User: The target is a thioesterase from Deferribacter: MKVTVEVEVRYGDLDTYGHVNNVMFFRYFEVARTKAFKKDFLELMKDGVFILVVKAECEYKKPINFIDKVYVTMEVIDIGNTSFTISYTLHDNNGTIFAIGKTVMVTYDNKTNKPIKIPEKFLKIIKG

The starting binder is a nanobody, numbered sequentially along its chain: DVQLVESGGGLVQPGGSLRLSCAASGRTFRIYGTGWFRQAPGKAREFVVAIIDVDGTDDAVSLEGRFTISRDNAKNTVYLQINSLRPEDTAVYYCASPAAIYDPETNTATMGLYWGQGTLVTVSS

Here is the predicted structure of the unmutated complex.
């Protein structure tokens, strides 16, 4: 599965130098995956299942300025039994790469308070 | 740290209505998704309704049509409207939301699941 979404840089995202604050890159990853999986996340919550991040990392390549157009290309690169890994590239769709990131996600059942096997319906979506 | 606080519970008669609130506080961040769950005495916690708003367009799913959900981003609050209340709706109602925690020392982030303490709804006679 590979998807590209646009994310909005907001004035409040900036540090005192006028660059997007480093913590906001993780928020841009979250915005992108939520846009991509919005309806799937709702159906999982109906079953008491949440998608949680157990690890995230980011390699910063170039600062993002307020006027930059920012896209996130995300790809599911690894699928385990109860977990999956998403790779992210923040770019301007014009040859500039701002950052590369990864998140390790788990499917978490609120009834048992532990990770569960990825539900089959969702597994088909992330494999697609 | 993120805190969720439910309010609006109380004693109501069958056929009545209540509006429950889930207010988030702590670090300034936007909650993209919130679920409401309930637990009656001696029963497992069950899903009631959920909402996601990430692009200014709300999507929601509910257990049944008499449960509706809305949000007020300015107050960082999500509302559950319960109509046509029945005695079987008697339960403690909880809101839950995933929220990110950033560690600047390791330059890493995780996402935990946060729950409110609950608000009691009692439907009598």
């Amino acid at each position: 599965m590979k998807v590209t979404v646009e994310v909005e840089v907001r004035y409040g995202d900036l540090d005192t130098y006028g660059h997007v604050n480093n913590v906001m890159f993780f928020r841009y990853f979250e915005v992108a995956r939520t846009k991509a999986f919005k309806k799937d996340f709702l159906e999982l919550m109906k079953d008491g299942v949440f998608i949680l991040v157990v690890k995230a990392e980011c390699e910063y390549k170039k600062p993002i300025n307020f006027i930059d157009k920012v896209y996130v290309t995300m790809e599911v690169i690894d699928i385990g039994n109860t977990s999956f890994t998403i790779s992210y590239t923040l770019h301007d769709n014009n040859g500039t790469i701002f950052a590369i990131g990864k998140t390790v996600m788990v499917t978490y059942d609120n009834k048992t308070n532990k990770p569960i096997k990825i539900p089959e319906k969702f597994l088909k979506i992330i494999k697609g | 740290d993120v805190q969720l606080v439910e309010s609006g519970g109380g004693l109501v008669q069958p056929g009545g209505s209540l509006r429950l609130s889930c207010a988030a506080s702590g670090r300034t961040f936007r909650i993209y998704g919130t679920g409401w769950f309930r637990q009656a005495p001696g029963k497992a916690r069950e899903f009631v309704v959920a909402i996601i708003d990430v692009d200014g367009t709300d999507d929601a799913v509910s257990l049944e049509g008499r449960f509706t959900i809305s949000r007020d981003n300015a107050k960082n609050t999500v509302y559950l409207q319960i109509n046509s209340l029945r005695p079987e709706d008697t339960a403690v109602y909880y809101c839950a939301s995933p929220a990110a925690i950033y560690d600047p020392e390791t330059n890493t982030a995780t996402m935990g699941l946060y729950w409110g303490q609950g608000t009691l709804v009692t439907v009598s006679s």

Expert: All structures and outcomes here are computed predictions, not measurements.

User: The first trial is T110V in CDR3, where T110 only grazes target V53 and V54. Is the variant predicted to bind less well than our reference, the starting design?

Expert: Yes, far less well. V110 makes no lasting contact, and the pose shifts: binder Y32 loses its hydrogen bond to target R27 and reaches target F41 and I51. The contacts don't explain why swapping a hydroxyl for a methyl matters so much.

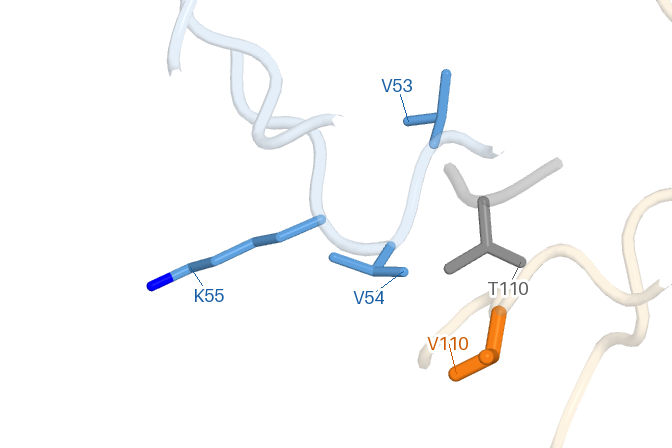
T110V beside target V53, V54 and K55, with the old side chain gray, the new one orange and target residues blue. Each close-up shows one of several predicted models, with close polar atoms joined by dashes; the text goes by what most predictions agree on, which may be fewer bonds.

User: Binder F29 has no steady contact, D55 touches target K35, and L113 rests against target F50, L52 and Y108. Will predicted binding be less tight after F29N+D55N+L113F?

Expert: Yes, much less tight. The binder has no reliable placement, so its new contacts are unknown. Lost charge near K35 or added bulk at 113 could contribute, but this trial cannot separate the substitutions.

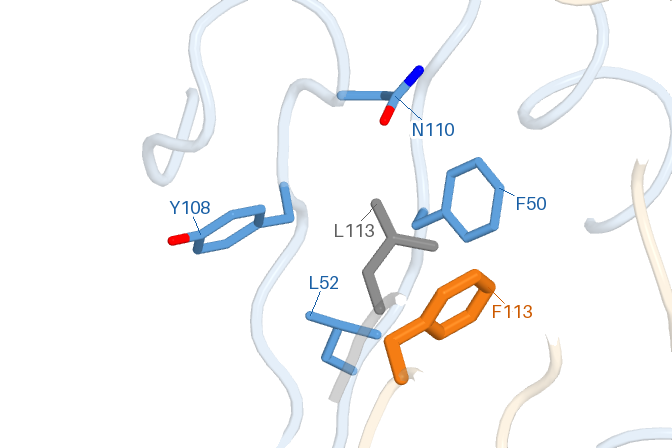
L113F with target F50, L52, Y108 and N110.

User: I52 in CDR2 nestles among target K38, F41, L42 and M45. Would the binder be expected to bind better or worse after I52L?

Expert: Far worse, apparently, and no trustworthy pose emerges. Leucine is similarly hydrophobic but branches differently, so shape probably matters here, at least with the starting design's surrounding residues.

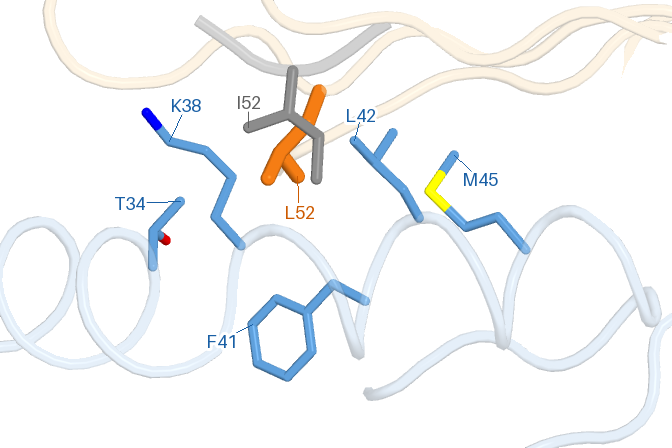
I52L with target K38, F41, L42 and M45.

User: D55 in CDR2 lies against target K35. Any predicted binding penalty from D55P?

Expert: Yes, a large one, and the pose becomes uncertain. Proline removes a negative charge beside a lysine and constrains the loop's backbone. Either could hurt.

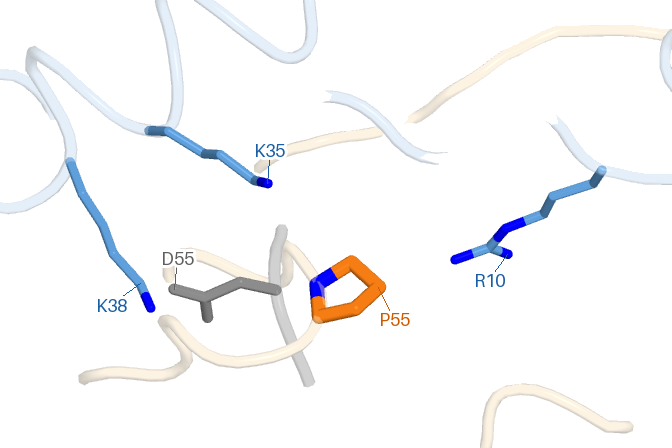
D55P, laid onto the earlier design's pose, with target R10, K35 and K38.

User: Consider I52D+Y102L+M111H. Binder I52 meets the target patch around F41, and Y102 touches target V23 and F26. M111 contacts target E30, L52 and V53, pairing backbones with V53. Does this variant bind less well than the reference in the prediction?

Expert: Yes, far less well, with no dependable pose. Burying aspartate in a hydrophobic patch is a plausible cost, though both CDR3 substitutions may contribute.

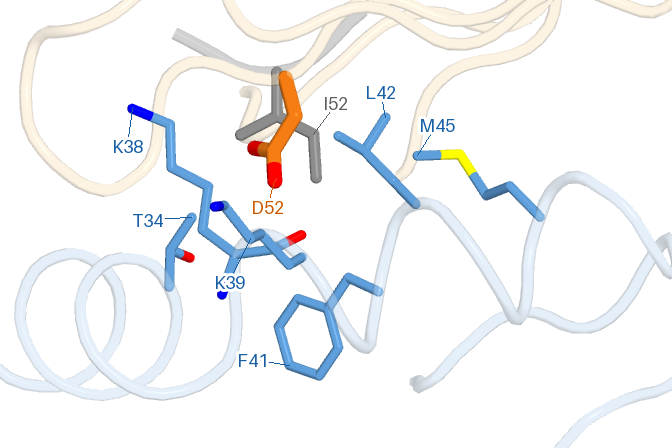
I52D, laid onto the earlier design's pose, with target K38, F41, L42 and M45.

User: I52W+P98Y+L113W changes that same isoleucine and two CDR3 residues that lean on target F50. Will the modelled target be bound less tightly?

Expert: Yes, much less tightly in the model, and the complex is too uncertain to read contacts from. Three large aromatics may overcrowd surfaces that smaller side chains already cover, but none can be singled out.

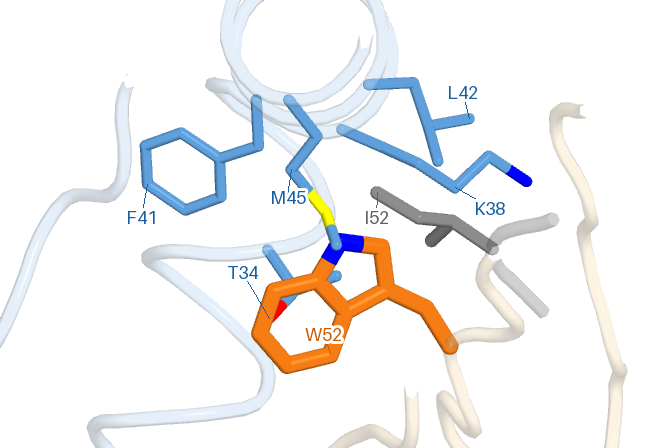
I52W with target K38, F41, L42 and M45.

User: Would predicted binding be better or worse after D55N alone, at the contact with target K35?

Expert: Much worse, with no convincing pose. Asparagine keeps roughly the shape of aspartate without its charge. Together with D55P, this suggests that the negative charge matters beside the target's lysine. It could also suffice to account for the F29N+D55N+L113F result.

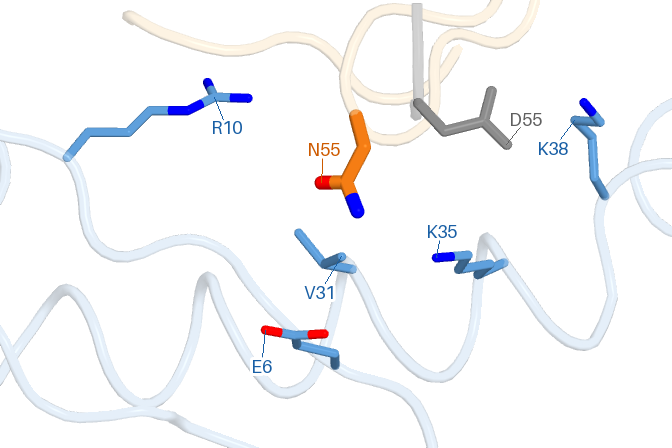
D55N with target R10, V31, K35 and K38.

User: Binder D59 touches target K38 and L42, A96 brushes target F50, and Y102 covers target V23 and F26. Any computed binding penalty from D59M+A96L+Y102L?

Expert: Yes, a heavy one. M59 keeps the same neighbours and L96 reaches target F50 and N110, but L102 loses contact. Binder Y32 also loses its hydrogen bond to target R27. Removing the aromatic ring and the acid near K38 may outweigh the added packing.

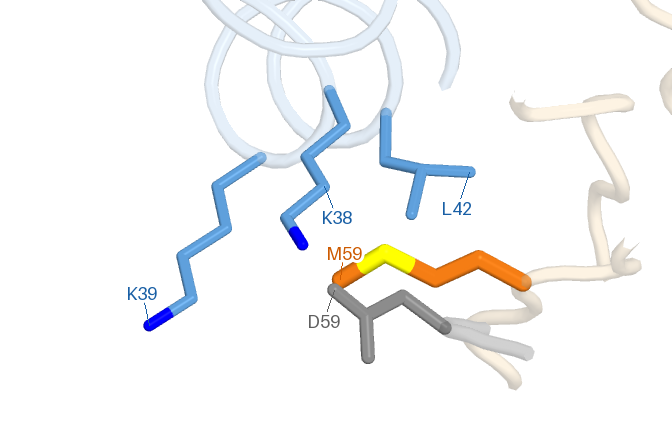
D59M with target K38, K39 and L42.

User: Binder I51 in CDR2 hardly reaches target L42. Is the target expected to be held less tightly after I51Q?

Expert: Yes, far less tightly, and the binder cannot be placed reliably. So marginal a contact doesn't explain this. The isoleucine may support the nanobody's own fold in a way polar glutamine cannot.

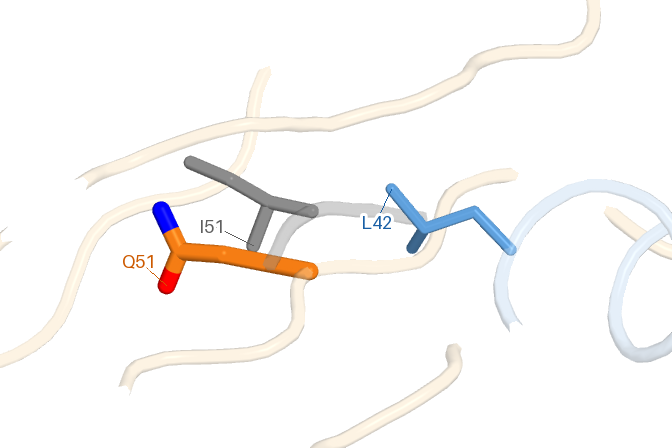
I51Q with target L42.

User: Y32 in CDR1 hydrogen-bonds to target R27 and lies against target E30 and V31. Would modelled binding be better or worse after Y32A?

Expert: Far worse. A32 has no steady target contact, presumably because a methyl group offers neither the ring's reach nor its hydroxyl.

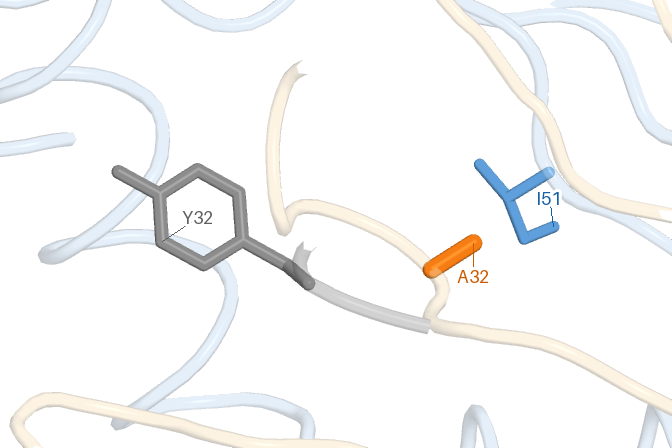
Y32A with target I51, the old binder laid onto the new pose.

User: Binder G33 in CDR1 has no lasting contact, I52 touches target K38, F41, L42 and M45, and M111 meets target E30, L52 and V53. Any predicted binding penalty from G33A+I52L+M111E?

Expert: None; the prediction is a gain, and this variant becomes the reference. A33 touches target M45, which binder L52 gives up while keeping the other neighbours. E111 retains the backbone pairing with target V53, adds a hydrogen bond to that backbone, and forms a salt bridge with target R33. Binder R30 gains a salt bridge with target E30, while Y32 loses its bond to target R27.

Since I52L alone is harmful, its companions apparently compensate, perhaps through the new charge pairs or alanine covering M45. Neither companion is tested separately.

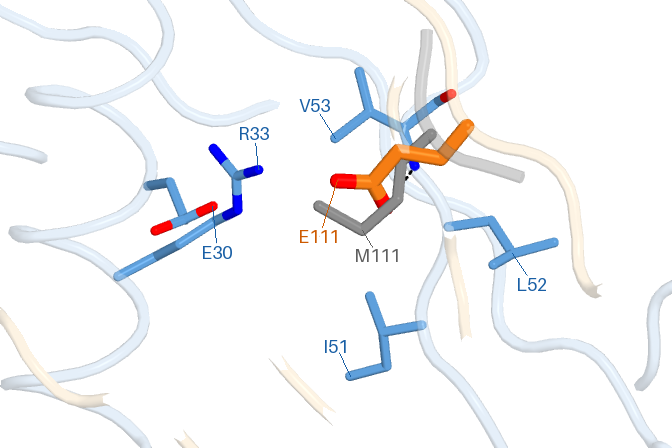
M111E with target E30, R33, L52 and V53.

User: P98 in CDR3 now sits against target F50 and L52. Is the P98V variant predicted to bind less well than the reference?

Expert: No, better, and it becomes the reference. V98 touches the same residues, while binder Y32 loses a hydrogen bond to the backbone of target I51. The contacts don't explain the gain, though valine may fit this hydrophobic surface more closely or let the loop relax.

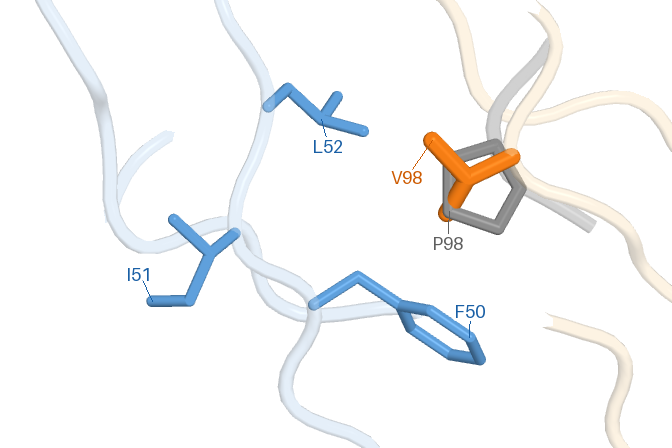
P98V with target F50, I51 and L52.

User: Binder Y32 now touches target E30 and T34, A50 meets target M45, and T108 hydrogen-bonds to the backbone of target A56. Will computed binding be less tight after Y32K+A50Y+T108S?

Expert: Yes, less tight. Y50 and S108 preserve the old contacts, and K32 still touches target E30 but sits near the positive target R33. Although binder D53 gains a salt bridge with target R27, A33 loses target M45 and E111 approaches the negative target E30. Charge repulsion and crowding by Y50 are both plausible costs.

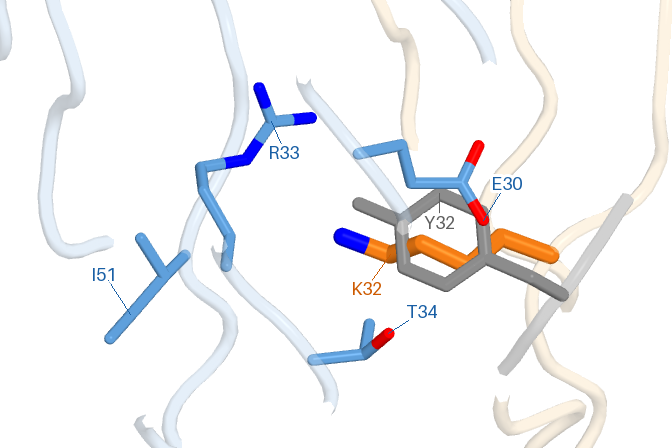
Y32K with target E30, R33, T34 and I51.

User: In the current reference, T110 rests on target V54. Would predicted binding be better or worse after T110V here?

Expert: Neither, it should be similar, so the reference keeps threonine. V110 holds the same contact, probably because the two side chains have similar shapes. This substitution is very costly in the starting design, so its effect depends on the surrounding interface.

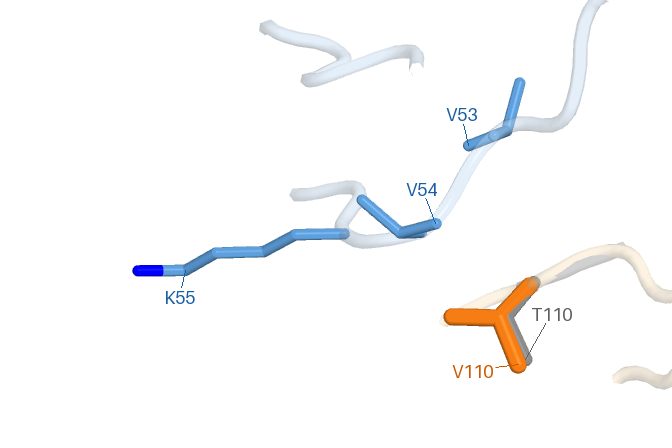
T110V with target V53, V54 and K55.

User: Binder R30 forms a salt bridge with target E30 while lying against the like-charged target R27. A50 touches target M45, and Y102 covers target V23 and F26. Any expected binding penalty from R30N+A50I+Y102I?

Expert: Yes, a penalty. N30 loses contact, and I102 keeps only target V23. I50 adds target F50, but binder F47 loses target M45. The missing salt bridge and aromatic contact may outweigh the extra packing, though the effects cannot be separated.

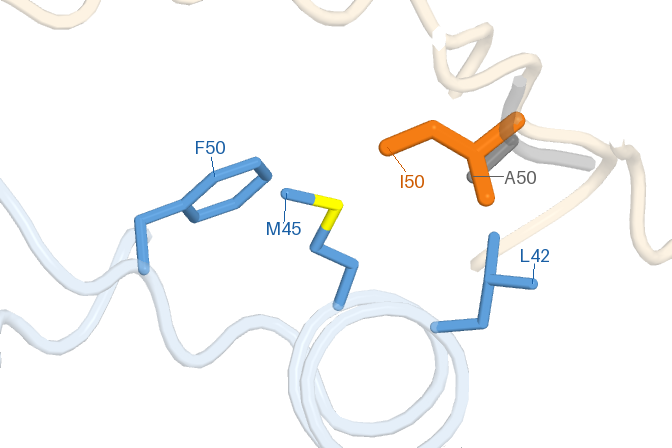
A50I with target L42, M45 and F50.

User: Which design is best overall?

Expert: The one carrying G33A+I52L+P98V+M111E, predicted to bind far better than the start and in a confident pose: DVQLVESGGGLVQPGGSLRLSCAASGRTFRIYATGWFRQAPGKAREFVVAILDVDGTDDAVSLEGRFTISRDNAKNTVYLQINSLRPEDTAVYYCASVAAIYDPETNTATEGLYWGQGTLVTVSS

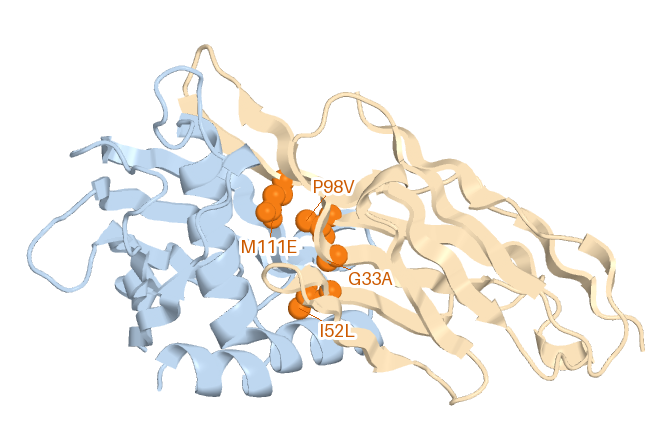
The whole final complex, target pale blue and binder pale orange, with side chains that differ from the start as orange spheres.

User: What does this target want from a binder?

Expert: The predictions favor modestly sized hydrophobic side chains on two target patches. Binder A33, A50 and L52 cover the one formed by target F41, L42 and M45, while V98 and L113 cover target F50 and L52. Framework F37 and F47 add to this packing. Tyrosine is favored at binder 32, against target E30 and T34, and probably at 102, against target V23 and F26.

They also favor acids facing the target's basic residues: binder D55 with target R10 and K35, D59 with target K38, and E111 with target R33. The evidence is clearest for D55. Binder R30 supplies a positive partner for target E30, and CDR3 hydrogen-bonds to the target backbone at V53 and A56.

The predictions argue against neutralizing D55, cutting Y32 down to alanine, putting glutamine at binder 51, or using I52L alone. Less certainly, since they appear only in combinations, they discourage charge at binder 32 or 52 and bulky aromatics at 50, 52, 98 and 113.